# Recognition of FliJ by a Helical Minibinder

Target, the bacterial flagellar protein FliJ: MAGDLSVLIRLHKHELDEKQKELKELYDRMEQLEEKQQQLQEAMEREKRAVEESGDDVHFTYAGFRRKADLERAALAKDMQKLEEKIFKTRDEMLDIFGEMKRYDIAQELRLRLEADERRLAETKSLDEIALETFRRNAE

Starting binder, 72 residues: SLYYRVFKAVTAVADESQDGSDVIGFLLEFFQPADKNDYVTRSHEFTDLDGKKRTVTVTMDKKKNKVSVVVN

The two are predicted to dock like this:
């Protein structure tokens, strides 16, 4: 019986499920950062337009706003880069887990097939022995 | 990103499959770096929770930044 392989397959399925949940959380976080990035870009465009419509008295406040917005944009980009690296690593781990699980699945299928073939062969030999013994007794 | 959209769509299909890990294996094919084509379409047959055989088809067009997911 290939019960040990079945346990390994179930353990890898569980591990794969846990990694899938982790990857979902990472992608949800990336979406949040992308939303923040979009909101910041829209705020910068609104402020630029407002300054263009208002004249000279607000240009110095725009410079301060832009410096702060540029720093926030850079911080977002750095956080997004770190998250992208984590996502890539998690994806690679899932590929490794799935590859191992697939190899166990293939090994279990082969073992069960070989065991079934061995049982059929043994049964055929037993039936042949019974037929030969029956024939010998009747010929006598 | 395209991969996030594929991830979300295919994991939803996996949740409606009797063997979700099989559908996740199909998803992982899109993560492999050896695929150089800008237009990729792949299909996978699965059994839904009612026992019915279904096929999920994912098309990813990298040039147009589009993903299509169809379940039949």
């Amino acid at each position: 019986m290939a019960g040990d392989l079945s346990v390994l397959i179930r353990l890898h399925k569980h591990e794969l499920d846990e990694k899938q949940k982790e990857l979902k959380e990472l992608y949800d976080r990336m979406e949040q950062l992308e939303e923040k990035q979009q909101q910041l870009q829209e705020a910068m465009e609104r402020e630029k337009r407002a300054v263009e419509e208002s004249g000279d008295d607000v240009h110095f406040t725009y410079a301060g706003f832009r410096r702060k917005a540029d720093l926030e944009r850079a911080a977002l980009a750095k956080d997004m880069q770190k998250l992208e690296e984590k996502i890539f690593k998690t994806r690679d781990e899932m590929l490794d887990i799935f590859g191992e699980m697939k190899r166990y699945d293939i090994a279990q299928e082969l073992r069960l097939r070989l065991e079934a073939d061995e049982r059929r062969l043994a049964e055929t030999k037993s039936l042949d022995e019974i037929a030969l013994e029956t024939f010998r007794r009747n010929a006598e | 990103s395209l991969y996030y959209r594929v991830f979300k769509a295919v994991t939803a299909v996996a949740d409606e499959s009797q063997d979700g890990s099989d559908v996740i294996g199909f998803l992982l094919e899109f993560f492999q770096p050896a695929d150089k084509n800008d237009y990729v379409t792949r299909s996978h047959e699965f059994t839904d929770l009612d026992g019915k055989k279904r096929t999920v088809t994912v098309t990813m067009d990298k040039k147009k930044n589009k993903v299509s997911v169809v379940v039949n």

The site lay along FliJ's helices, where Leu16, Leu23, Tyr27, Met94, Leu95, Phe98 and Met101 offered a largely nonpolar surface. Around it stood the target's polar Gln20, basic Lys13, Lys24, Arg91 and Lys102, and acidic Asp28, Glu31 and Glu34. The binder presented Tyr4, Phe7 and Thr11 from its first helix, Asp19 from a loop, and Ser21, Ile24, Leu28 and Phe31 from its second helix.

All structures and changes in binding were computed, and none was checked by experiment. Each candidate carried paired replacements in the binder and was compared with the working design, the best found up to that point.

## The start of the first helix

The first candidate was Tyr3→Asp + Gln32→Arg. Tyr3 had only grazed the target's Tyr27, and Gln32 its Leu95. The modelled interaction got stronger, and both replacements entered the working design. Asp3 formed a salt bridge with FliJ's Arg91, while Arg32 stayed at the margin of Leu95. The new charge pair was the likelier source of the gain, although it was not tested alone.

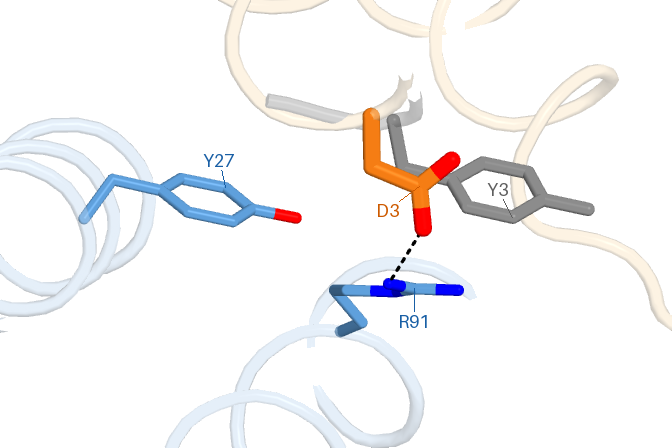
Tyr3→Asp beside FliJ's Tyr27 and Arg91, with the old side chain gray, the new one orange and target residues blue. In every panel, a dashed line is a polar contact in that particular model; a bond that most other predictions lack is treated as absent in the text.

Asp3→Phe + Tyr4→Arg changed that bridging aspartate and a tyrosine that lay against the target's Tyr27, Asp28 and Glu31, hydrogen-bonding to Asp28. Computed binding went down. Phe3 rested against FliJ's Leu23, Tyr27 and Arg91, and Arg4 kept Tyr27 while pairing with Glu34. These contacts, and new salt bridges elsewhere, apparently did not make up for the polar interactions surrendered.

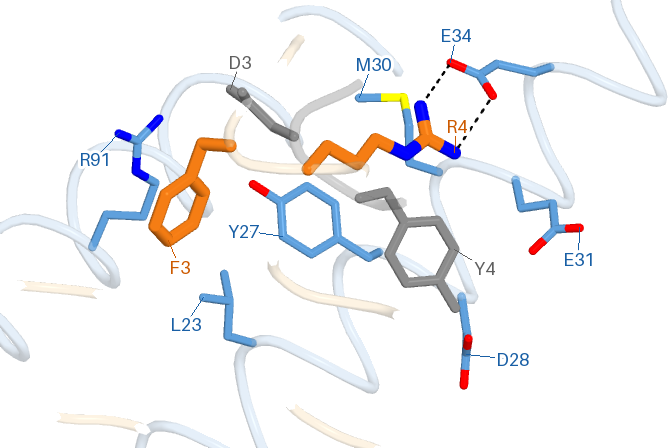
Asp3→Phe + Tyr4→Arg among FliJ's Leu23, Tyr27, Asp28, Glu31, Glu34 and Arg91.

## The second helix and its neighbors

In Ser21→Pro + Gly25→Met, the serine had touched the target's Lys13 and Met101, and the glycine had just reached Phe98. This candidate ranked far worse. Met25 met FliJ's Leu16 and Phe98, but Pro21 held no lasting contact, and the binder's Ile24 lost Leu16. Bulk in place of glycine may have wedged the helices apart, and proline may have disturbed the local backbone.

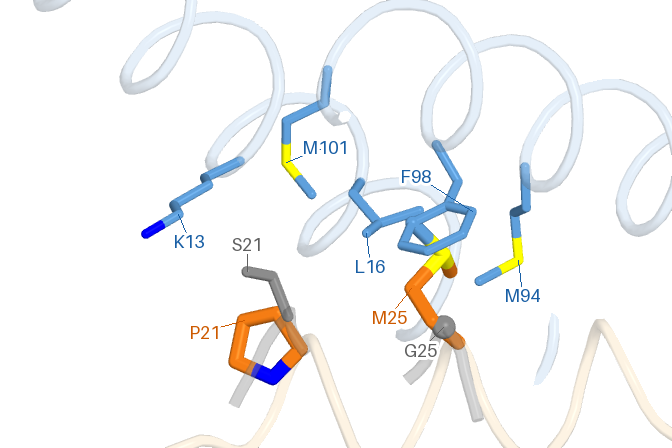
Ser21→Pro + Gly25→Met near FliJ's Lys13, Leu16, Phe98 and Met101.

Lys8→Tyr + Phe31→Leu replaced a lysine at the fringe of the target's Glu31 and a ring lying against its Arg91. Predicted binding was essentially unchanged, so the working design stood. Tyr8 leaned on FliJ's Lys24, while Leu31 stayed against Arg91 and added a hydrogen bond through its backbone. An aromatic ring seemed dispensable at binder position 31.

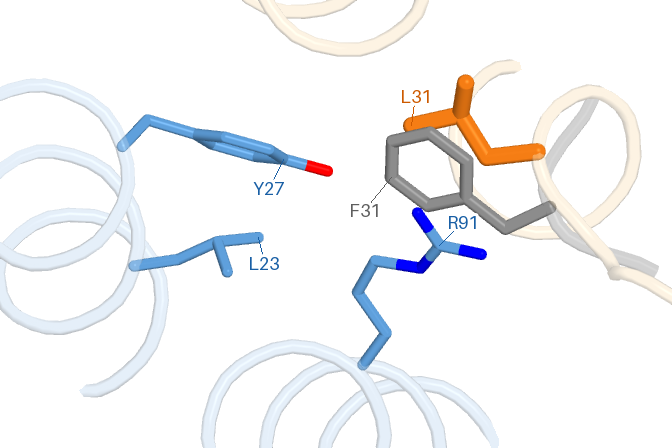
Phe31→Leu with FliJ's Leu23, Tyr27 and Arg91.

Tyr4→Val + Phe31→Gln altered the binder's contacts with the target's Tyr27, Asp28 and Glu31 on one side and Arg91 on the other. The pair was predicted to bind worse. Gln31 still touched FliJ's Arg91, but Val4 retained only Tyr27, and the binder's Thr11 and Ile24 lost Gln20 and Leu16, respectively. Valine's inability to hydrogen-bond to the acidic patch may have contributed.

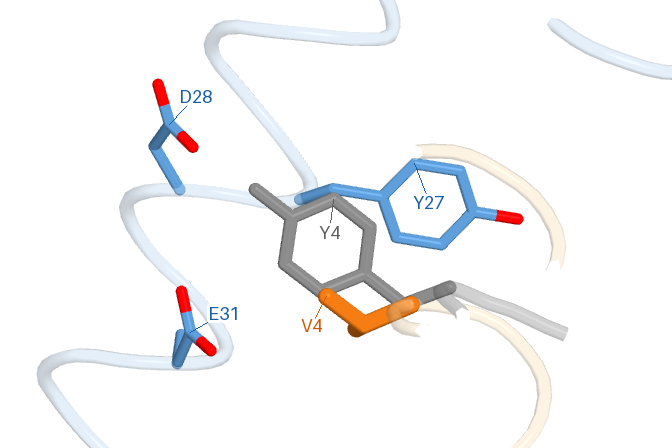
Tyr4→Val opposite FliJ's Tyr27, Asp28 and Glu31.

Next came Ile24→Phe + Phe31→Leu, at residues that had rested on the target's Leu16 and Gln20, and on Arg91, respectively. The modelled interaction weakened. Leu31 behaved as before, whereas Phe24 exchanged FliJ's Leu16 for Met94. The binder's Phe7 and Thr11 lost the target's Gln20, and Ser21 lost Met101. Since Leu31 had been tolerated earlier, an oversized ring at position 24 was the more plausible cause.

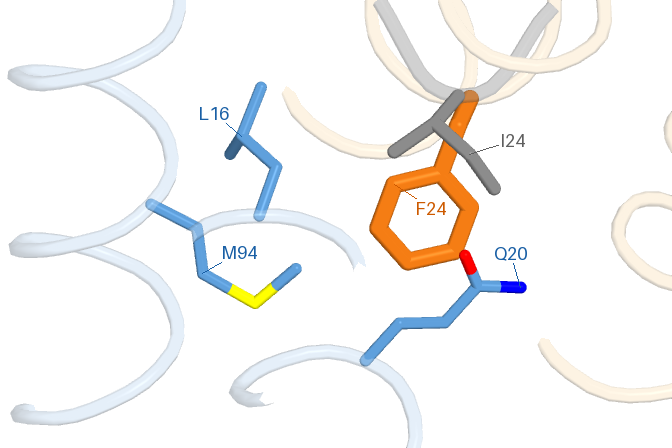
Ile24→Phe among FliJ's Leu16, Gln20 and Met94.

## The face around FliJ's Gln20 and Tyr27

Tyr4→Pro + Thr11→Gln removed the tyrosine beside the target's Tyr27 and acidic patch, along with a threonine touching Gln20. Computed binding fell sharply. The binder could not be placed reliably, so no new contacts could be assigned. Proline lacks both a hydrogen-bonding side chain and a backbone amide hydrogen, and may have unsettled the first helix, though Gln11 could have shared responsibility.

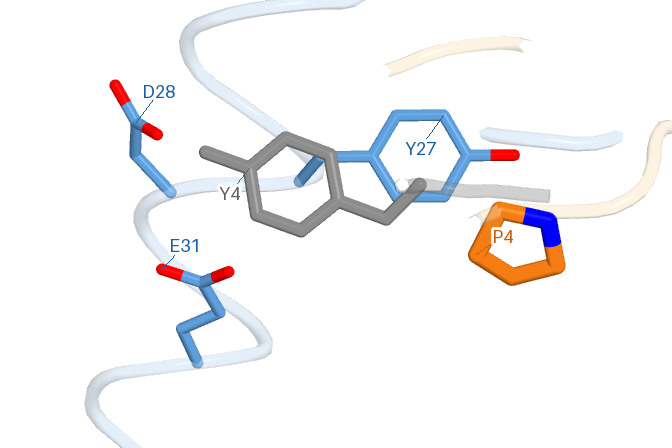
Tyr4→Pro near FliJ's Tyr27, Asp28 and Glu31.

With Asp3→Ser + Ile24→Ser, small polar residues replaced the partner of the target's Arg91 and the isoleucine against its Leu16 and Gln20. The candidate was predicted to bind much worse. Ser3 only skimmed FliJ's Tyr27 and Arg91, and Ser24 hydrogen-bonded to Gln20 but no longer covered Leu16. One hydrogen bond was probably poor compensation for losing both a charge pair and buried nonpolar surface.

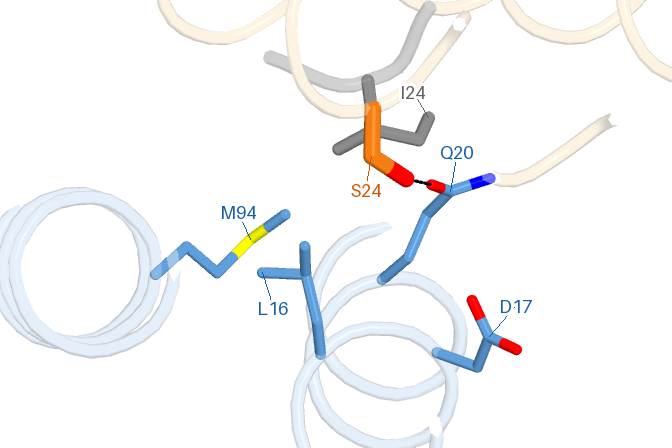
Ile24→Ser with FliJ's Leu16, Asp17, Gln20 and Met94.

Phe7→Tyr + Gly25→Ala added a hydroxyl to a ring nestled among the target's Gln20, Leu23, Lys24 and Tyr27, and a methyl group close to Phe98. The ranking dropped steeply. Tyr7 hydrogen-bonded to the backbone of FliJ's Lys24 but lost Gln20. Ala25 met Phe98, and the binder's Ser21 lost Met101. These modest shifts did not fully explain the size of the drop, though either site may have lacked room for another atom.

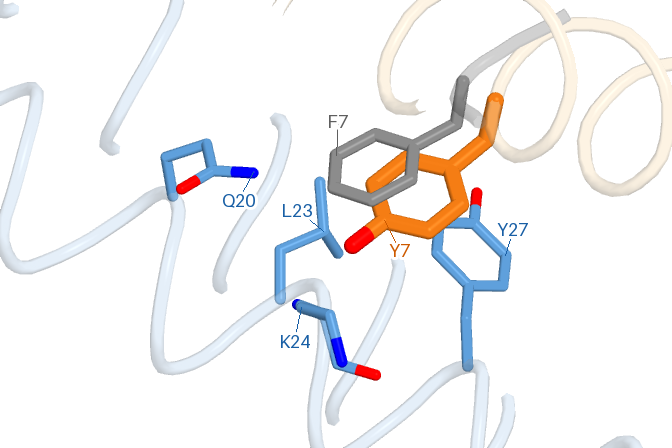
Phe7→Tyr among FliJ's Gln20, Leu23, Lys24 and Tyr27.

## The surface from FliJ's Arg91 to Met101

Tyr4→Arg + Leu28→Phe changed the tyrosine bonded to the target's Asp28 and a leucine that had initially covered Met94, Leu95 and Phe98. The modelled interaction got weaker. Arg4 again paired with FliJ's Glu34 and left Asp28, while Phe28 lay against Leu23, Arg91 and Met94, away from Leu95. The rigid ring may have fitted less well than leucine, but Arg4 had also appeared in an earlier decline.

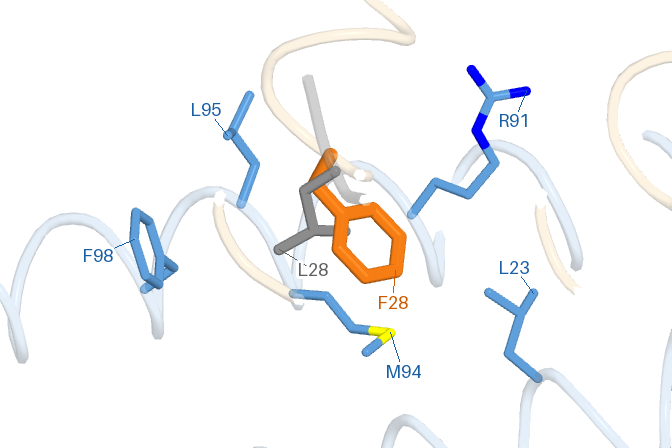
Leu28→Phe beside FliJ's Leu23, Arg91, Met94, Leu95 and Phe98.

In Glu29→Phe + Phe31→Leu, the glutamate had no persistent partner, and the phenylalanine lay against the target's Arg91. Computed binding went up, and this became the working design. Phe29 lightly touched FliJ's Leu95, and the backbone of Leu31 hydrogen-bonded to Arg91. Because Leu31 had brought no gain in other pairings, exchanging a charge for a ring beside nonpolar target surface probably mattered, alone or together with the leucine.

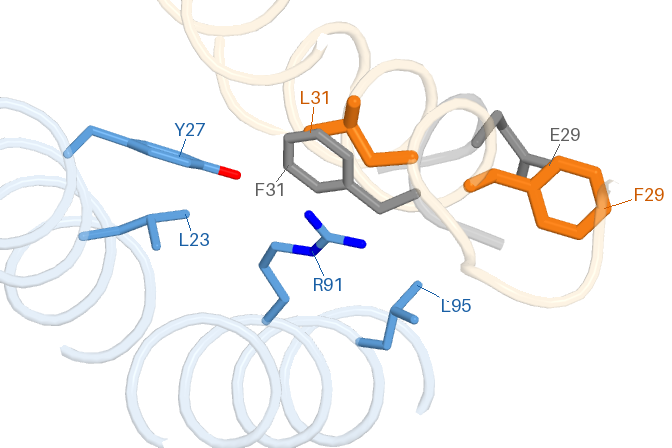
Glu29→Phe + Phe31→Leu near FliJ's Leu23, Tyr27, Arg91 and Leu95.

Ser21→Arg + Gly25→Asp introduced charges where serine had touched the target's Met101 and glycine had approached Phe98. Predicted binding was far weaker, and no dependable arrangement of the complex emerged. Arginine might have been repelled by FliJ's Lys13, and aspartate would have been costly to bury near Phe98. As with methionine and alanine, a side chain at binder position 25 accompanied a large loss.

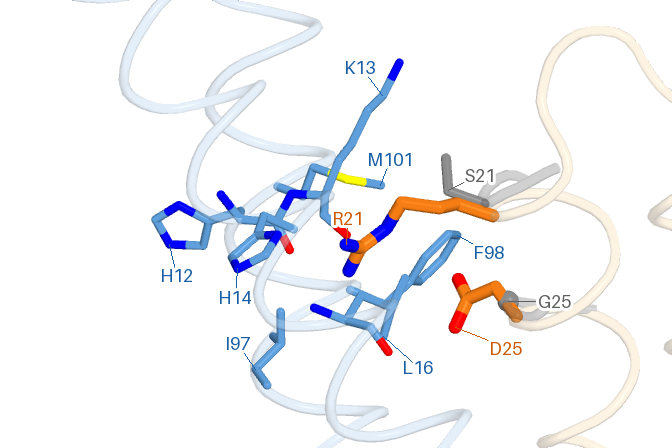
Ser21→Arg + Gly25→Asp laid onto the working design's pose, near FliJ's Lys13, Leu16, Phe98 and Met101.

Asp3→Tyr + Ser21→Ala restored the original tyrosine in place of the salt bridge to the target's Arg91, and trimmed the serine beside Met101. This candidate ranked worse. Ala21 touched both Lys13 and Met101 of FliJ, but Tyr3 merely brushed Tyr27. The missing charge pair was the likely cost, consistent with the other departures from Asp3.

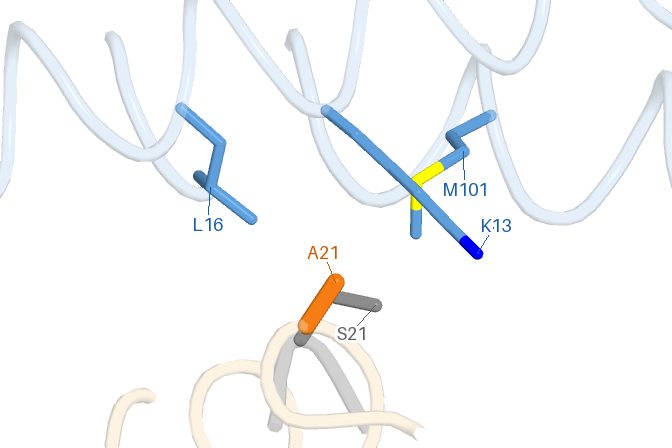
Ser21→Ala with FliJ's Lys13, Leu16 and Met101.

Ser21→Ala + Pro33→Ala changed the same serine, still against the target's Met101, and a proline at the edge of Arg91. The pair was predicted to bind better and was carried forward. Ala21 again met FliJ's Lys13 and Met101. Ala33 had no stable contact, yet the binder's Leu31 settled against Arg91, and its Asp35 gained a salt bridge to Arg91 and contact with Phe88. Removing proline may have let the helix end adjust, although the two alanines' contributions could not be separated.

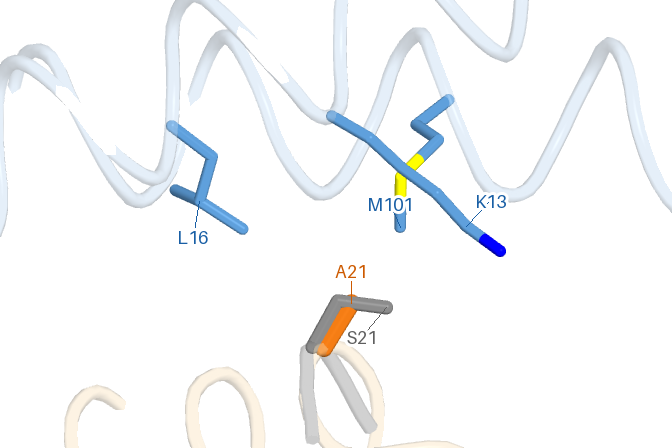
Ser21→Ala facing FliJ's Lys13, Leu16 and Met101.

## The center and rims of the site

Leu28→Gln + Asp35→Gln replaced the leucine now against the target's Arg91, Met94 and Leu95, and the aspartate engaging Phe88 and Arg91. Computed binding decreased. Gln28 kept FliJ's Met94 and Leu95, and Gln35 kept Phe88, but both lost Arg91. A polar amide probably suited the nonpolar center poorly, and the lost salt bridge may have added to the cost.

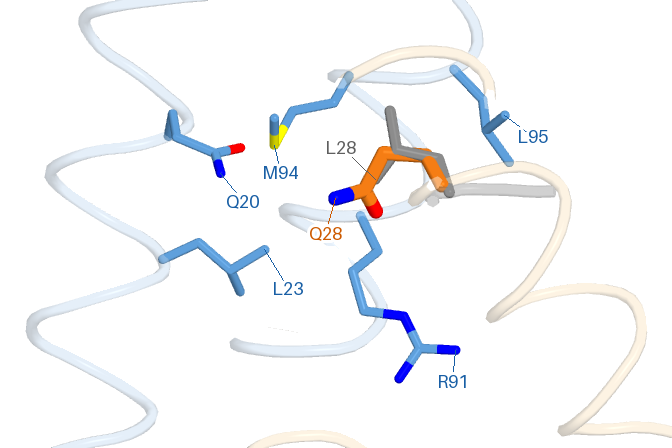
Leu28→Gln among FliJ's Leu23, Arg91, Met94 and Leu95.

Tyr4→Ser + Asp35→Gln combined that aspartate replacement with removal of the ring spanning the target's Tyr27, Asp28 and Glu31. The modelled interaction held about level, and the working design was retained. Ser4 touched FliJ's Tyr27 and hydrogen-bonded to Glu31, while the binder's Lys8 formed salt bridges with Asp28 and Glu31. Gln35 kept Phe88 and hydrogen-bonded to Arg91. These substitute interactions apparently sufficed, which also pointed to Gln28 as the main liability in the preceding candidate.

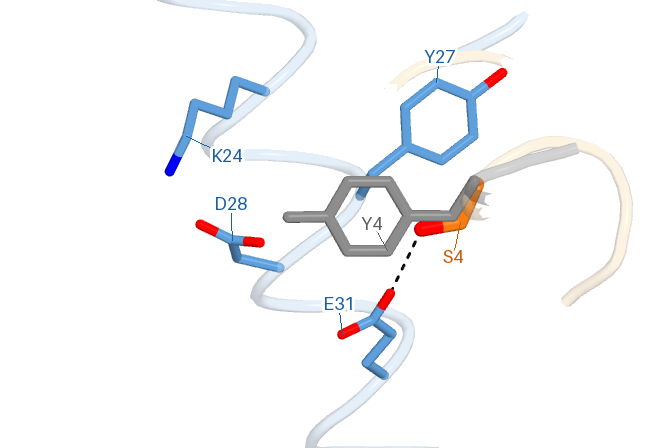
Tyr4→Ser opposite FliJ's Lys24, Tyr27, Asp28 and Glu31.

Ala21→Glu + Asp35→Gly changed the alanine against the target's Lys13 and Met101 and the aspartate at Phe88 and Arg91. The ranking hardly moved, and neither replacement was kept. Glu21 preserved alanine's contacts and reached FliJ's Leu16, but sat near the like-charged Asp17. Gly35 made no sustained contact. Either gains and losses cancelled, or both positions were fairly permissive.

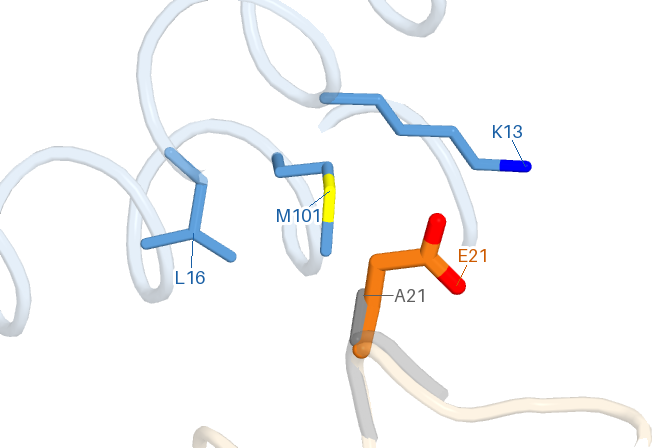
Ala21→Glu beside FliJ's Lys13, Leu16 and Met101.

## The resulting interface

The best design carried Tyr3→Asp + Ser21→Ala + Glu29→Phe + Phe31→Leu + Gln32→Arg + Pro33→Ala. It ranked far better than the starting binder, and its interface was predicted with confidence. In that model, the binder's Phe29 lay against FliJ's Leu95 and Phe98, Arg32 rested on Leu95, and Asp22 paired with Lys102.

Final binder: SLDYRVFKAVTAVADESQDGADVIGFLLFFLRAADKNDYVTRSHEFTDLDGKKRTVTVTMDKKKNKVSVVVN

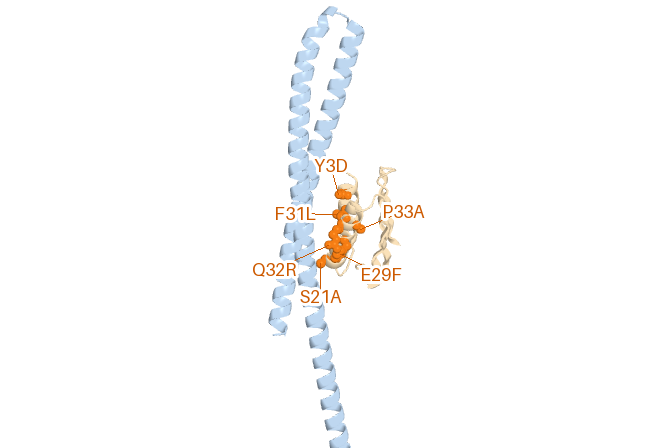
The whole final complex, with FliJ pale blue, the binder pale orange and side chains that differ from the start as orange spheres.

## What the predictions favored

With every replacement tested in a pair, preferences at single positions remained inferences. The predictions favored a closely fitted nonpolar center on the binder: Phe7 against FliJ's Leu23 and Tyr27, Ile24 against Leu16 and Gln20, Leu28 against Met94 and Leu95, and Phe29 beside Leu95 and Phe98. Glycine was preferred at binder position 25, and alanine served well at 21 and 33.

The target's Arg91 was the main polar anchor, engaging the binder's Asp3, the backbone of Leu31 and the more dispensable Asp35. At binder position 4, the predictions favored a hydroxyl-bearing residue able to touch FliJ's Tyr27 and bond to Asp28 or Glu31, whether tyrosine or serine supported by Lys8.

The changes to avoid in the binder, as modelled, were loss of Asp3, any of the tested side chains at 25, larger rings or polar residues at 24 and 28, tyrosine at 7, valine at 4, and proline or arginine at 4 or 21.